# Mutations in a minibinder against a Serratia DUF6979 family protein

Target, a DUF6979 family protein from Serratia: MMKNAENTVYGSIALVAVRAIIDSGVSPDTAWDTAVQGKEKSCPRGAFLGLCQNGWINGVPRGDYLRKGYLNQQYAINAAQYLLSNSDVKIGVSKLWQEAIKTAQDREKVHNQQMNVVLALNDAGLLQQGVDLT

Starting minibinder: QEPDYTEEDKRNLRRLKRMYKKVTDPEDKNEILALIQDPLDTPADVRNLRKKNGGLDDGDDDDQ

The predicted pose of the binder on its target:
Amino acid sequence: MMKNAENTVYGSIALVAVRAIIDSGVSPDTAWDTAVQGKEKSCPRGAFLGLCQNGWINGVPRGDYLRKGYLNQQYAINAAQYLLSNSDVKIGVSKLWQEAIKTAQDREKVHNQQMNVVLALNDAGLLQQGVDLT
Amino acid sequence: QEPDYTEEDKRNLRRLKRMYKKVTDPEDKNEILALIQDPLDTPADVRNLRKKNGGLDDGDDDDQ
Repeated sequence: MMKNAENTVYGSIALVAVRAIIDSGVSPDTAWDTAVQGKEKSCPRGAFLGLCQNGWINGVPRGDYLRKGYLNQQYAINAAQYLLSNSDVKIGVSKLWQEAIKTAQDREKVHNQQMNVVLALNDAGLLQQGVDLT
Repeated sequence: QEPDYTEEDKRNLRRLKRMYKKVTDPEDKNEILALIQDPLDTPADVRNLRKKNGGLDDGDDDDQ
């Protein structure tokens, strides 16, 4: 427990991006690309924009921000749904990731910082019920 | 089901698979596997991994 999700690289990037969307009305992809400051990673980007696209972030309008087929979009939504349904439970990255990939056929998907994004948004109170892709 | 992969996506996926065979650092190997498992829009990831892992030797077989 060395770091709260808000202090992780991609958790903090997600929070900065949401602030920019709310305060300045920039599109989520522009907000993310600015906040990431050259530290781009596709897995957390897909998680962030997937939540934005499907209405899971309070203050961020739905839209078409990702190409079809991003798997990390569904994993982020699964994690957000779990957190909203289990708001009284403290959960770590590893267990949240296992919940997130429950829809994957092989269940052996590898985590690459996507859950830091979802946890940071949850800890900030920014998650809301959006559209489930299933 | 399957996304409509662009040619760049397919090229980067081939690069990732070759890097996976060569890279020995466990954290980088894990990251490469994560990218292979969701391979859309990875050019920054591929560039950063190539730079970190001696990109000149990994390089350019895809062009031929």

All structures and binding outcomes described here were computed, not measured.

## Round 1: aspartate 41 to alanine, aspartate 45 to glutamate

The binder's loop residue Asp41 formed a salt bridge with target Arg67 and a hydrogen bond with Tyr70, while Asp45, in helix 3, met target Lys41 and hydrogen-bonded to Ser42. Mutating both was predicted to be severely damaging. The variant could not be placed reliably on the target. Removing one carboxylate and displacing another may each have contributed.

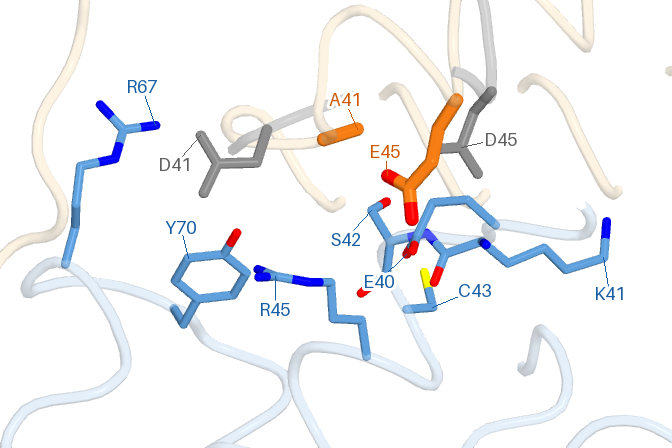
Aspartate 41 to alanine and aspartate 45 to glutamate, overlaid on the parent's pose near target Lys41, Ser42, Arg67 and Tyr70, with old side chains gray, new ones orange and target residues blue. Only one of the repeated predictions is pictured each time, with dashes for its possible hydrogen bonds; the text follows the consensus of the predictions, so the two can differ.

## Round 2: aspartate 4 to glycine, aspartate 9 to asparagine

Binder Asp4, in the N-terminal loop, grazed target Arg67, with which Asp9 of helix 1 formed a salt bridge. The mutations brought a large predicted loss. Neither new residue held a contact, and binder Pro3 left target Gly69. Neutralizing the charges near the arginine probably loosened this end of the binder.

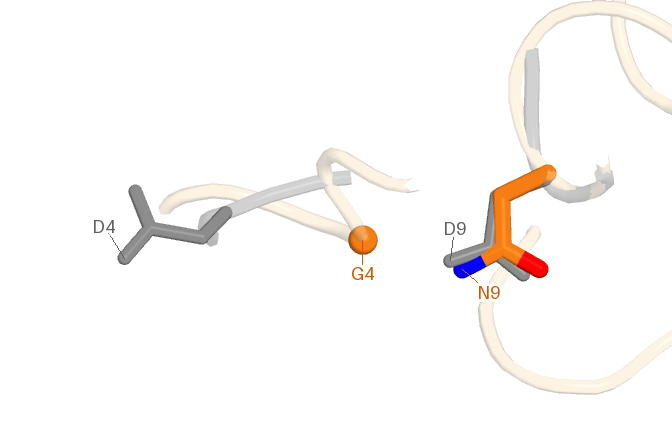
Aspartate 4 to glycine and aspartate 9 to asparagine, with the parent overlaid on the new pose and no target residue close enough to draw.

## Round 3: aspartate 41 to asparagine, alanine 44 to glutamate

Binder Asp41 engaged target Arg67 and Tyr70, and Ala44, in helix 3, rested against target Glu40. This pair was predicted to be damaging. Asn41 only brushed target Ser42 and Tyr70, while Glu44 stayed against Glu40, which binder Asp45 now also approached. The missing salt bridge and the crowding of negative charges were both plausible causes.

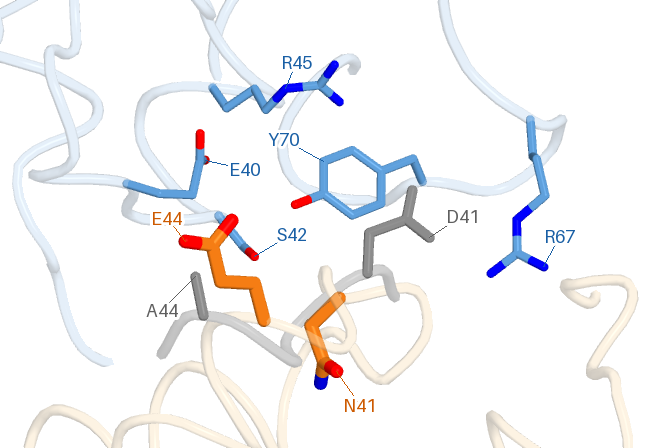
Aspartate 41 to asparagine and alanine 44 to glutamate, with target Glu40, Ser42, Arg67 and Tyr70.

## Round 4: proline 43 to arginine, arginine 47 to lysine

Both positions lay in the binder's helix 3, and neither had a persistent target contact. A predicted gain followed, and the variant became the parent. The new residues also stayed clear of the target, so contacts did not explain the result. An indirect effect on the helix was possible, but could not be assigned to either mutation.

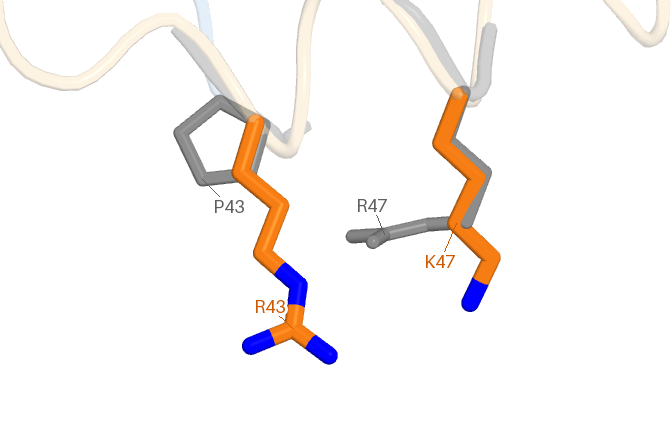
Proline 43 to arginine and arginine 47 to lysine, with no target residue within drawing range.

## Round 5: glutamate 31 to threonine

Glu31, in the binder's helix 2, formed a salt bridge with target Lys41. Its replacement gave a predicted loss. Thr31 made only glancing contact with Lys41 and Asn112, and binder Asp38 lost its hydrogen bond to the backbone of target Leu71. A short, neutral side chain presumably lacked the reach and charge to hold the lysine.

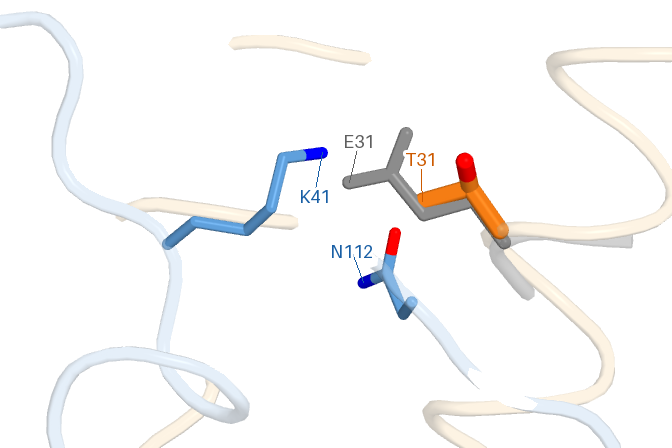
Glutamate 31 to threonine, beside target Lys41 and Asn112.

## Round 6: asparagine 30 to histidine, alanine 44 to isoleucine

Binder Asn30, in helix 2, hydrogen-bonded to the backbone of target His111, and Ala44 lay against target Glu40. The predicted loss was large. His30 kept the bond and reached target Val110, and Ile44 still met Glu40. However, binder Ala34 left Val110, and Asp38 lost contacts with target Leu71 and Asn72. Added bulk at either position may have shifted the binder.

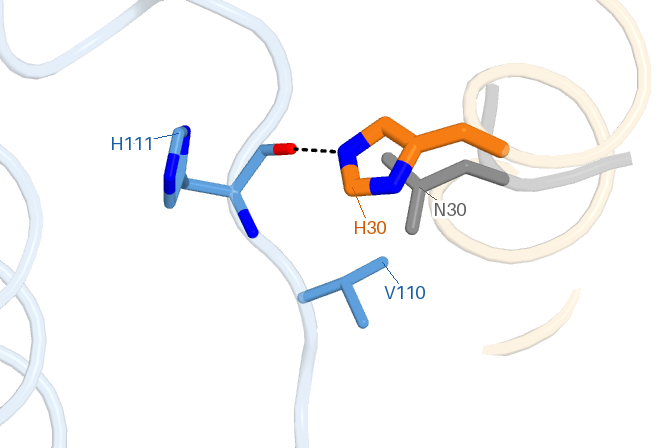
Asparagine 30 to histidine, with target Val110 and His111.

## Round 7: leucine 35 to histidine, threonine 42 to glutamine

Leu35, in the binder's helix 2, lightly touched target Ser42 and Cys43, and the loop residue Thr42 skimmed that same serine. Changing them was predicted to be highly damaging, and no dependable binding arrangement emerged. Their sparse contacts offered little explanation, although either residue might have supported the binder's own fold.

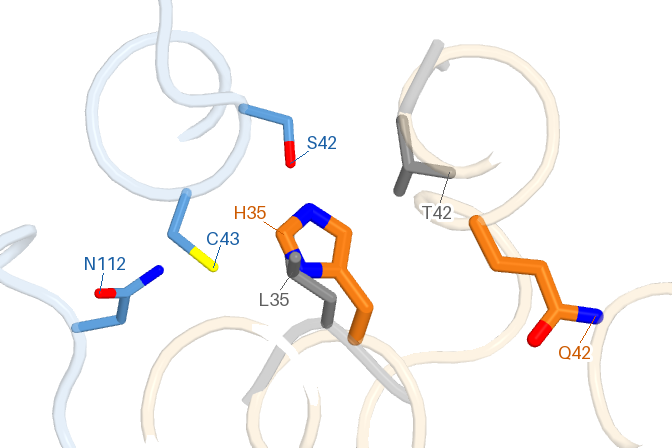
Leucine 35 to histidine and threonine 42 to glutamine, near target Ser42, Cys43 and Asn112.

## Round 8: aspartate 45 to serine

Binder Asp45 sat against target Lys41 and hydrogen-bonded to both the backbone and side chain of Ser42. This single mutation caused a large predicted loss. Of those contacts, Ser45 retained only the backbone bond, and binder Ala34 withdrew from target Val110 and Asn112. A carboxylate of aspartate's length seemed to suit the site, consistent with round 1, although glutamate was never tested alone.

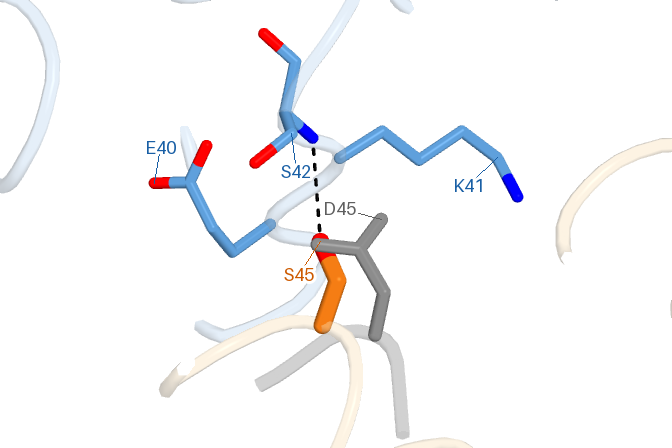
Aspartate 45 to serine, with target Glu40, Lys41 and Ser42.

## Round 9: proline 3 to lysine

Pro3, in the binder's N-terminal loop, lay against target Gly69. The mutation was predicted to be advantageous and was carried into the next parent. Lys3 itself made no lasting contact, but binder Asp4 now met Gly69 and Leu40 reached target Arg67. Removing the rigid proline may have let the loop settle more favorably.

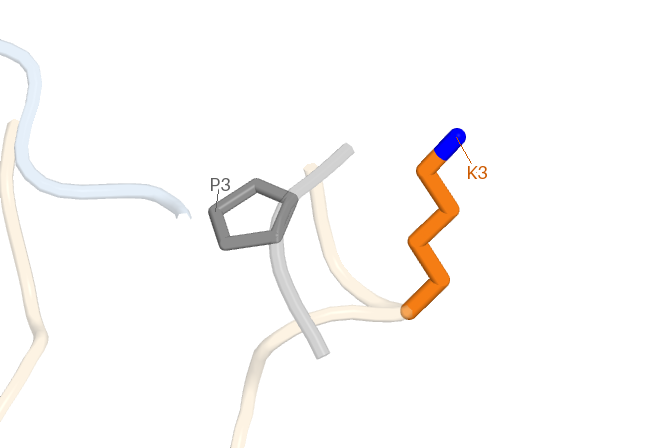
Proline 3 to lysine, with the parent superimposed on the new pose and no target residue near enough to show.

## Round 10: leucine 40 to lysine

The binder's loop residue Leu40 nestled against target Arg67, Gly69 and Tyr70. Lysine here produced a predicted loss. It kept the Gly69 and Tyr70 contacts and added a hydrogen bond to the backbone of target Lys68, but put a positive charge beside Arg67, while binder Asp4 left Gly69. Repulsion and the loss of leucine's nonpolar fit probably outweighed the new bond.

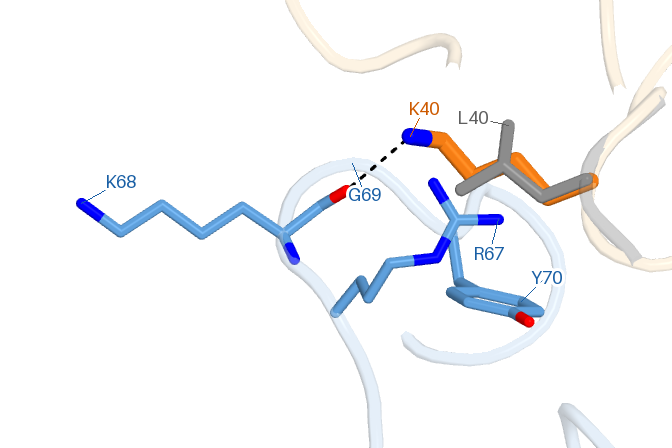
Leucine 40 to lysine, with target Arg67, Lys68, Gly69 and Tyr70.

## Round 11: leucine 40 to proline

The parent's Leu40 again spanned target Arg67, Gly69 and Tyr70. Proline was predicted to be damaging. It reached only Tyr70, suggesting that the compact ring covered too little of the target loop. Taken with round 10, this pointed to a need for a side chain that was both sizeable and nonpolar.

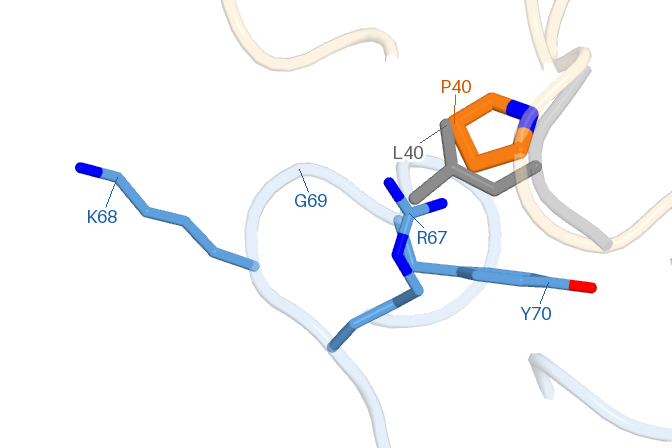
Leucine 40 to proline, alongside target Arg67, Lys68, Gly69 and Tyr70.

## Round 12: asparagine 30 to glutamine, arginine 43 to asparagine

Binder Asn30 bonded to the backbone of target His111, whereas Arg43 had no regular target partner. A large predicted loss resulted. Gln30 preserved the bond and added contact with target Val110, and Asn43 remained unengaged. Elsewhere, binder Asp4 left target Lys68 and Gly69, and Gln37 lost its bond to the Glu108 backbone. Enlarging position 30 may have disturbed the fit, as in round 6, but the loss of Arg43 could also have mattered.

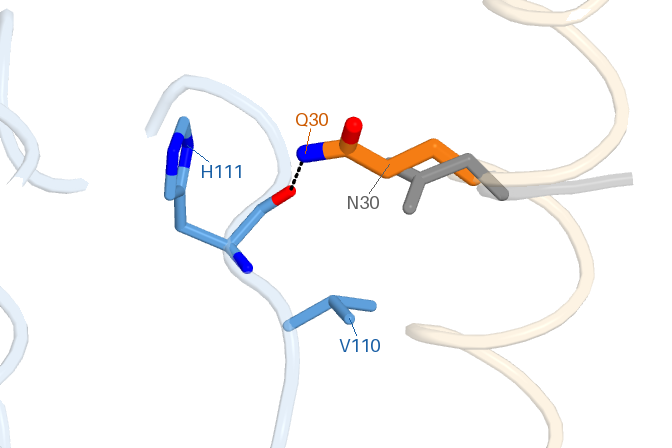
Asparagine 30 to glutamine, next to target Val110 and His111.

## Round 13: glutamine 37 to arginine, aspartate 38 to tyrosine

Gln37, in the binder's helix 2, touched target Lys109 and hydrogen-bonded to the backbones of Glu108 and Val110. Its loop neighbor Asp38 bonded to the backbones of target Leu71 and Asn72 and to the Asn72 side chain. The double mutation was predicted to be severely damaging. The binder adopted a different pose, with Arg37 unengaged and Tyr38 against target Lys39. The larger residues apparently could not reproduce the original hydrogen bonds.

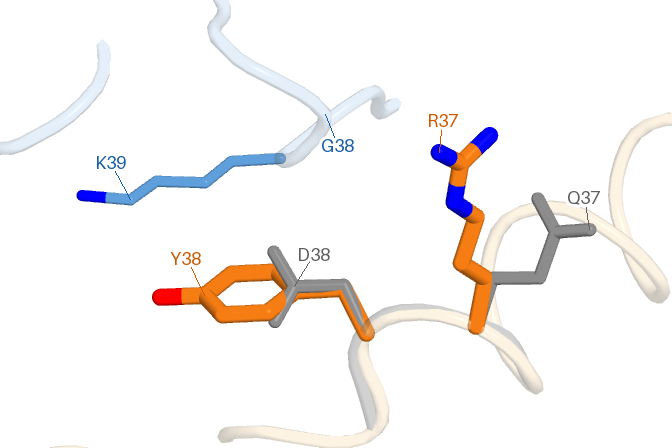
Glutamine 37 to arginine and aspartate 38 to tyrosine, with the parent overlaid on the new pose and target Gly38 and Lys39 drawn.

## Round 14: aspartate 9 to valine

Binder Asp9 was paired with target Arg67 in a salt bridge. Valine led to a large predicted loss. It made no stable contact, and binder Asp4 also released target Arg67, Lys68 and Gly69. This isolated mutation supported the inference from round 2 that the charge at position 9 helped tether the binder's N-terminal region.

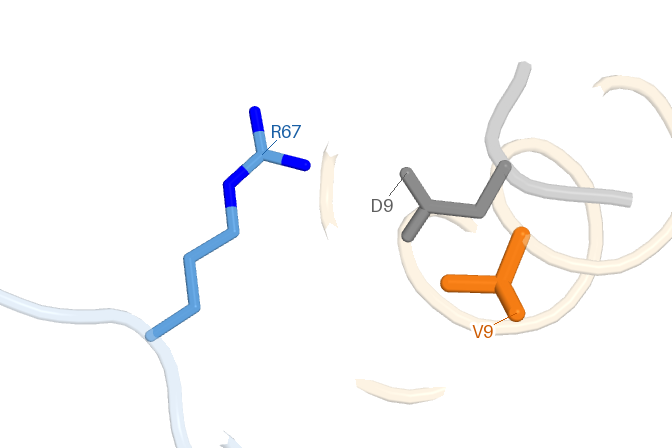
Aspartate 9 to valine, with target Arg67.

## Round 15: aspartate 4 to leucine, leucine 35 to phenylalanine

Binder Asp4 made a backbone hydrogen bond to target Arg67 and lay along Lys68 and Gly69, while Leu35 grazed target Ser42 and Cys43. Together the mutations were predicted to be very damaging. Neither replacement engaged the target. Binder Asp9 lost its salt bridge, and Asp38 exchanged its bonds to the target backbone for a salt bridge with Lys109. Either mutation could have driven this rearrangement.

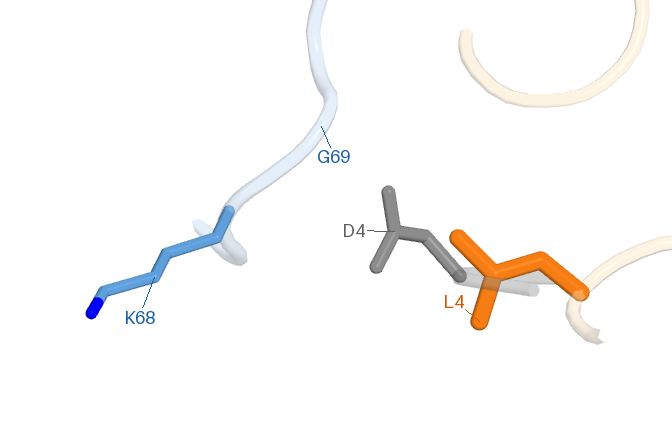
Aspartate 4 to leucine, near target Lys68 and Gly69.

## Round 16: glutamate 31 to leucine, aspartate 38 to asparagine

Binder Glu31 paired with target Lys41, and Asp38 hydrogen-bonded to target Leu71 and Asn72. The outcome was a large predicted loss. Leu31 met target Asn112 instead, and Asn38 merely skirted the stretch from Gly69 to Asn72. Backbone amides at the start of a helix often favor a carboxylate, which may explain why the similarly sized asparagine lost the bonds, though the missing Lys41 salt bridge probably contributed to the outcome.

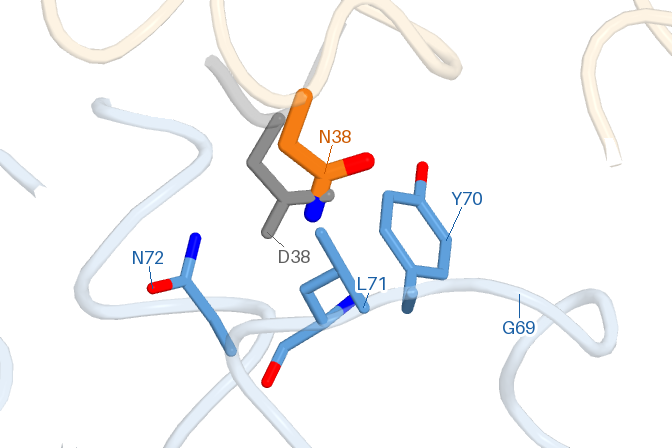
Aspartate 38 to asparagine, with target Gly69, Tyr70, Leu71 and Asn72.

## Round 17: glutamine 37 to aspartate, aspartate 38 to isoleucine

Binder Gln37 held the target backbone at Glu108 and Val110, and Asp38 held it at Leu71 and Asn72. Replacing them was predicted to be highly damaging, and the binder's placement became uncertain. Aspartate lacked glutamine's reach and hydrogen-bond donor, and isoleucine had no polar side-chain atoms, so both attachments may have failed.

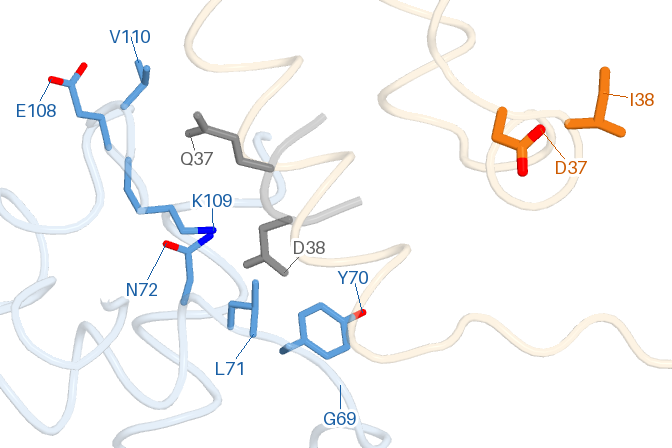
Glutamine 37 to aspartate and aspartate 38 to isoleucine, overlaid on the parent's pose near target Leu71, Asn72, Glu108 and Val110.

## The resulting design

The best design came from round 9 and combined proline 3 to lysine, proline 43 to arginine and arginine 47 to lysine. It showed a large predicted gain over the start and a confidently modelled interface, although none of the new side chains steadily contacted the target.

Final sequence: QEKDYTEEDKRNLRRLKRMYKKVTDPEDKNEILALIQDPLDTRADVKNLRKKNGGLDDGDDDDQ

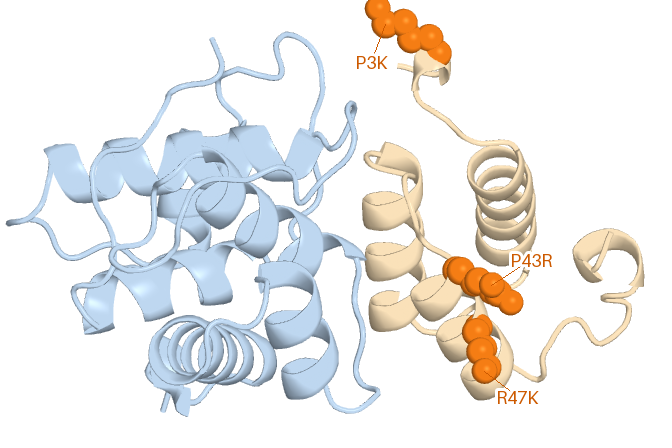
The final complex, with the target pale blue, the binder pale orange and the side chains that differ from the start as orange spheres.

## What the predictions favored

The predictions favored acidic binder residues facing the target's basic and hydrogen-bonding groups: Asp9 and Asp41 at Arg67, Glu31 at Lys41, Asp45 at Lys41 and Ser42, and Asp38 at Leu71 and Asn72. Single mutations supported this at positions 9, 31 and 45, whereas the evidence for 38 and 41 came from paired changes.

Around these charges, the preferred binder had a sizeable nonpolar residue, Leu40, against target Arg67, Gly69 and Tyr70, with Asp4 along the same target loop. The amides of binder Asn30 and Gln37 bonded to the target backbone between Glu108 and His111. Binder Leu33 and Ala34 covered target Val110, and the small Ala44 sat beside target Glu40, although these positions were not tested individually.

The predictions argued against neutralizing the interface carboxylates, putting positive charge beside target Arg67 or shortening binder Leu40. More tentatively, they disfavored added negative charge near target Glu40, larger residues at binder positions 30 and 44, and replacement of Leu35. The predicted gains came from changes that left the polar interface intact, and both removed a proline at or beyond its edge.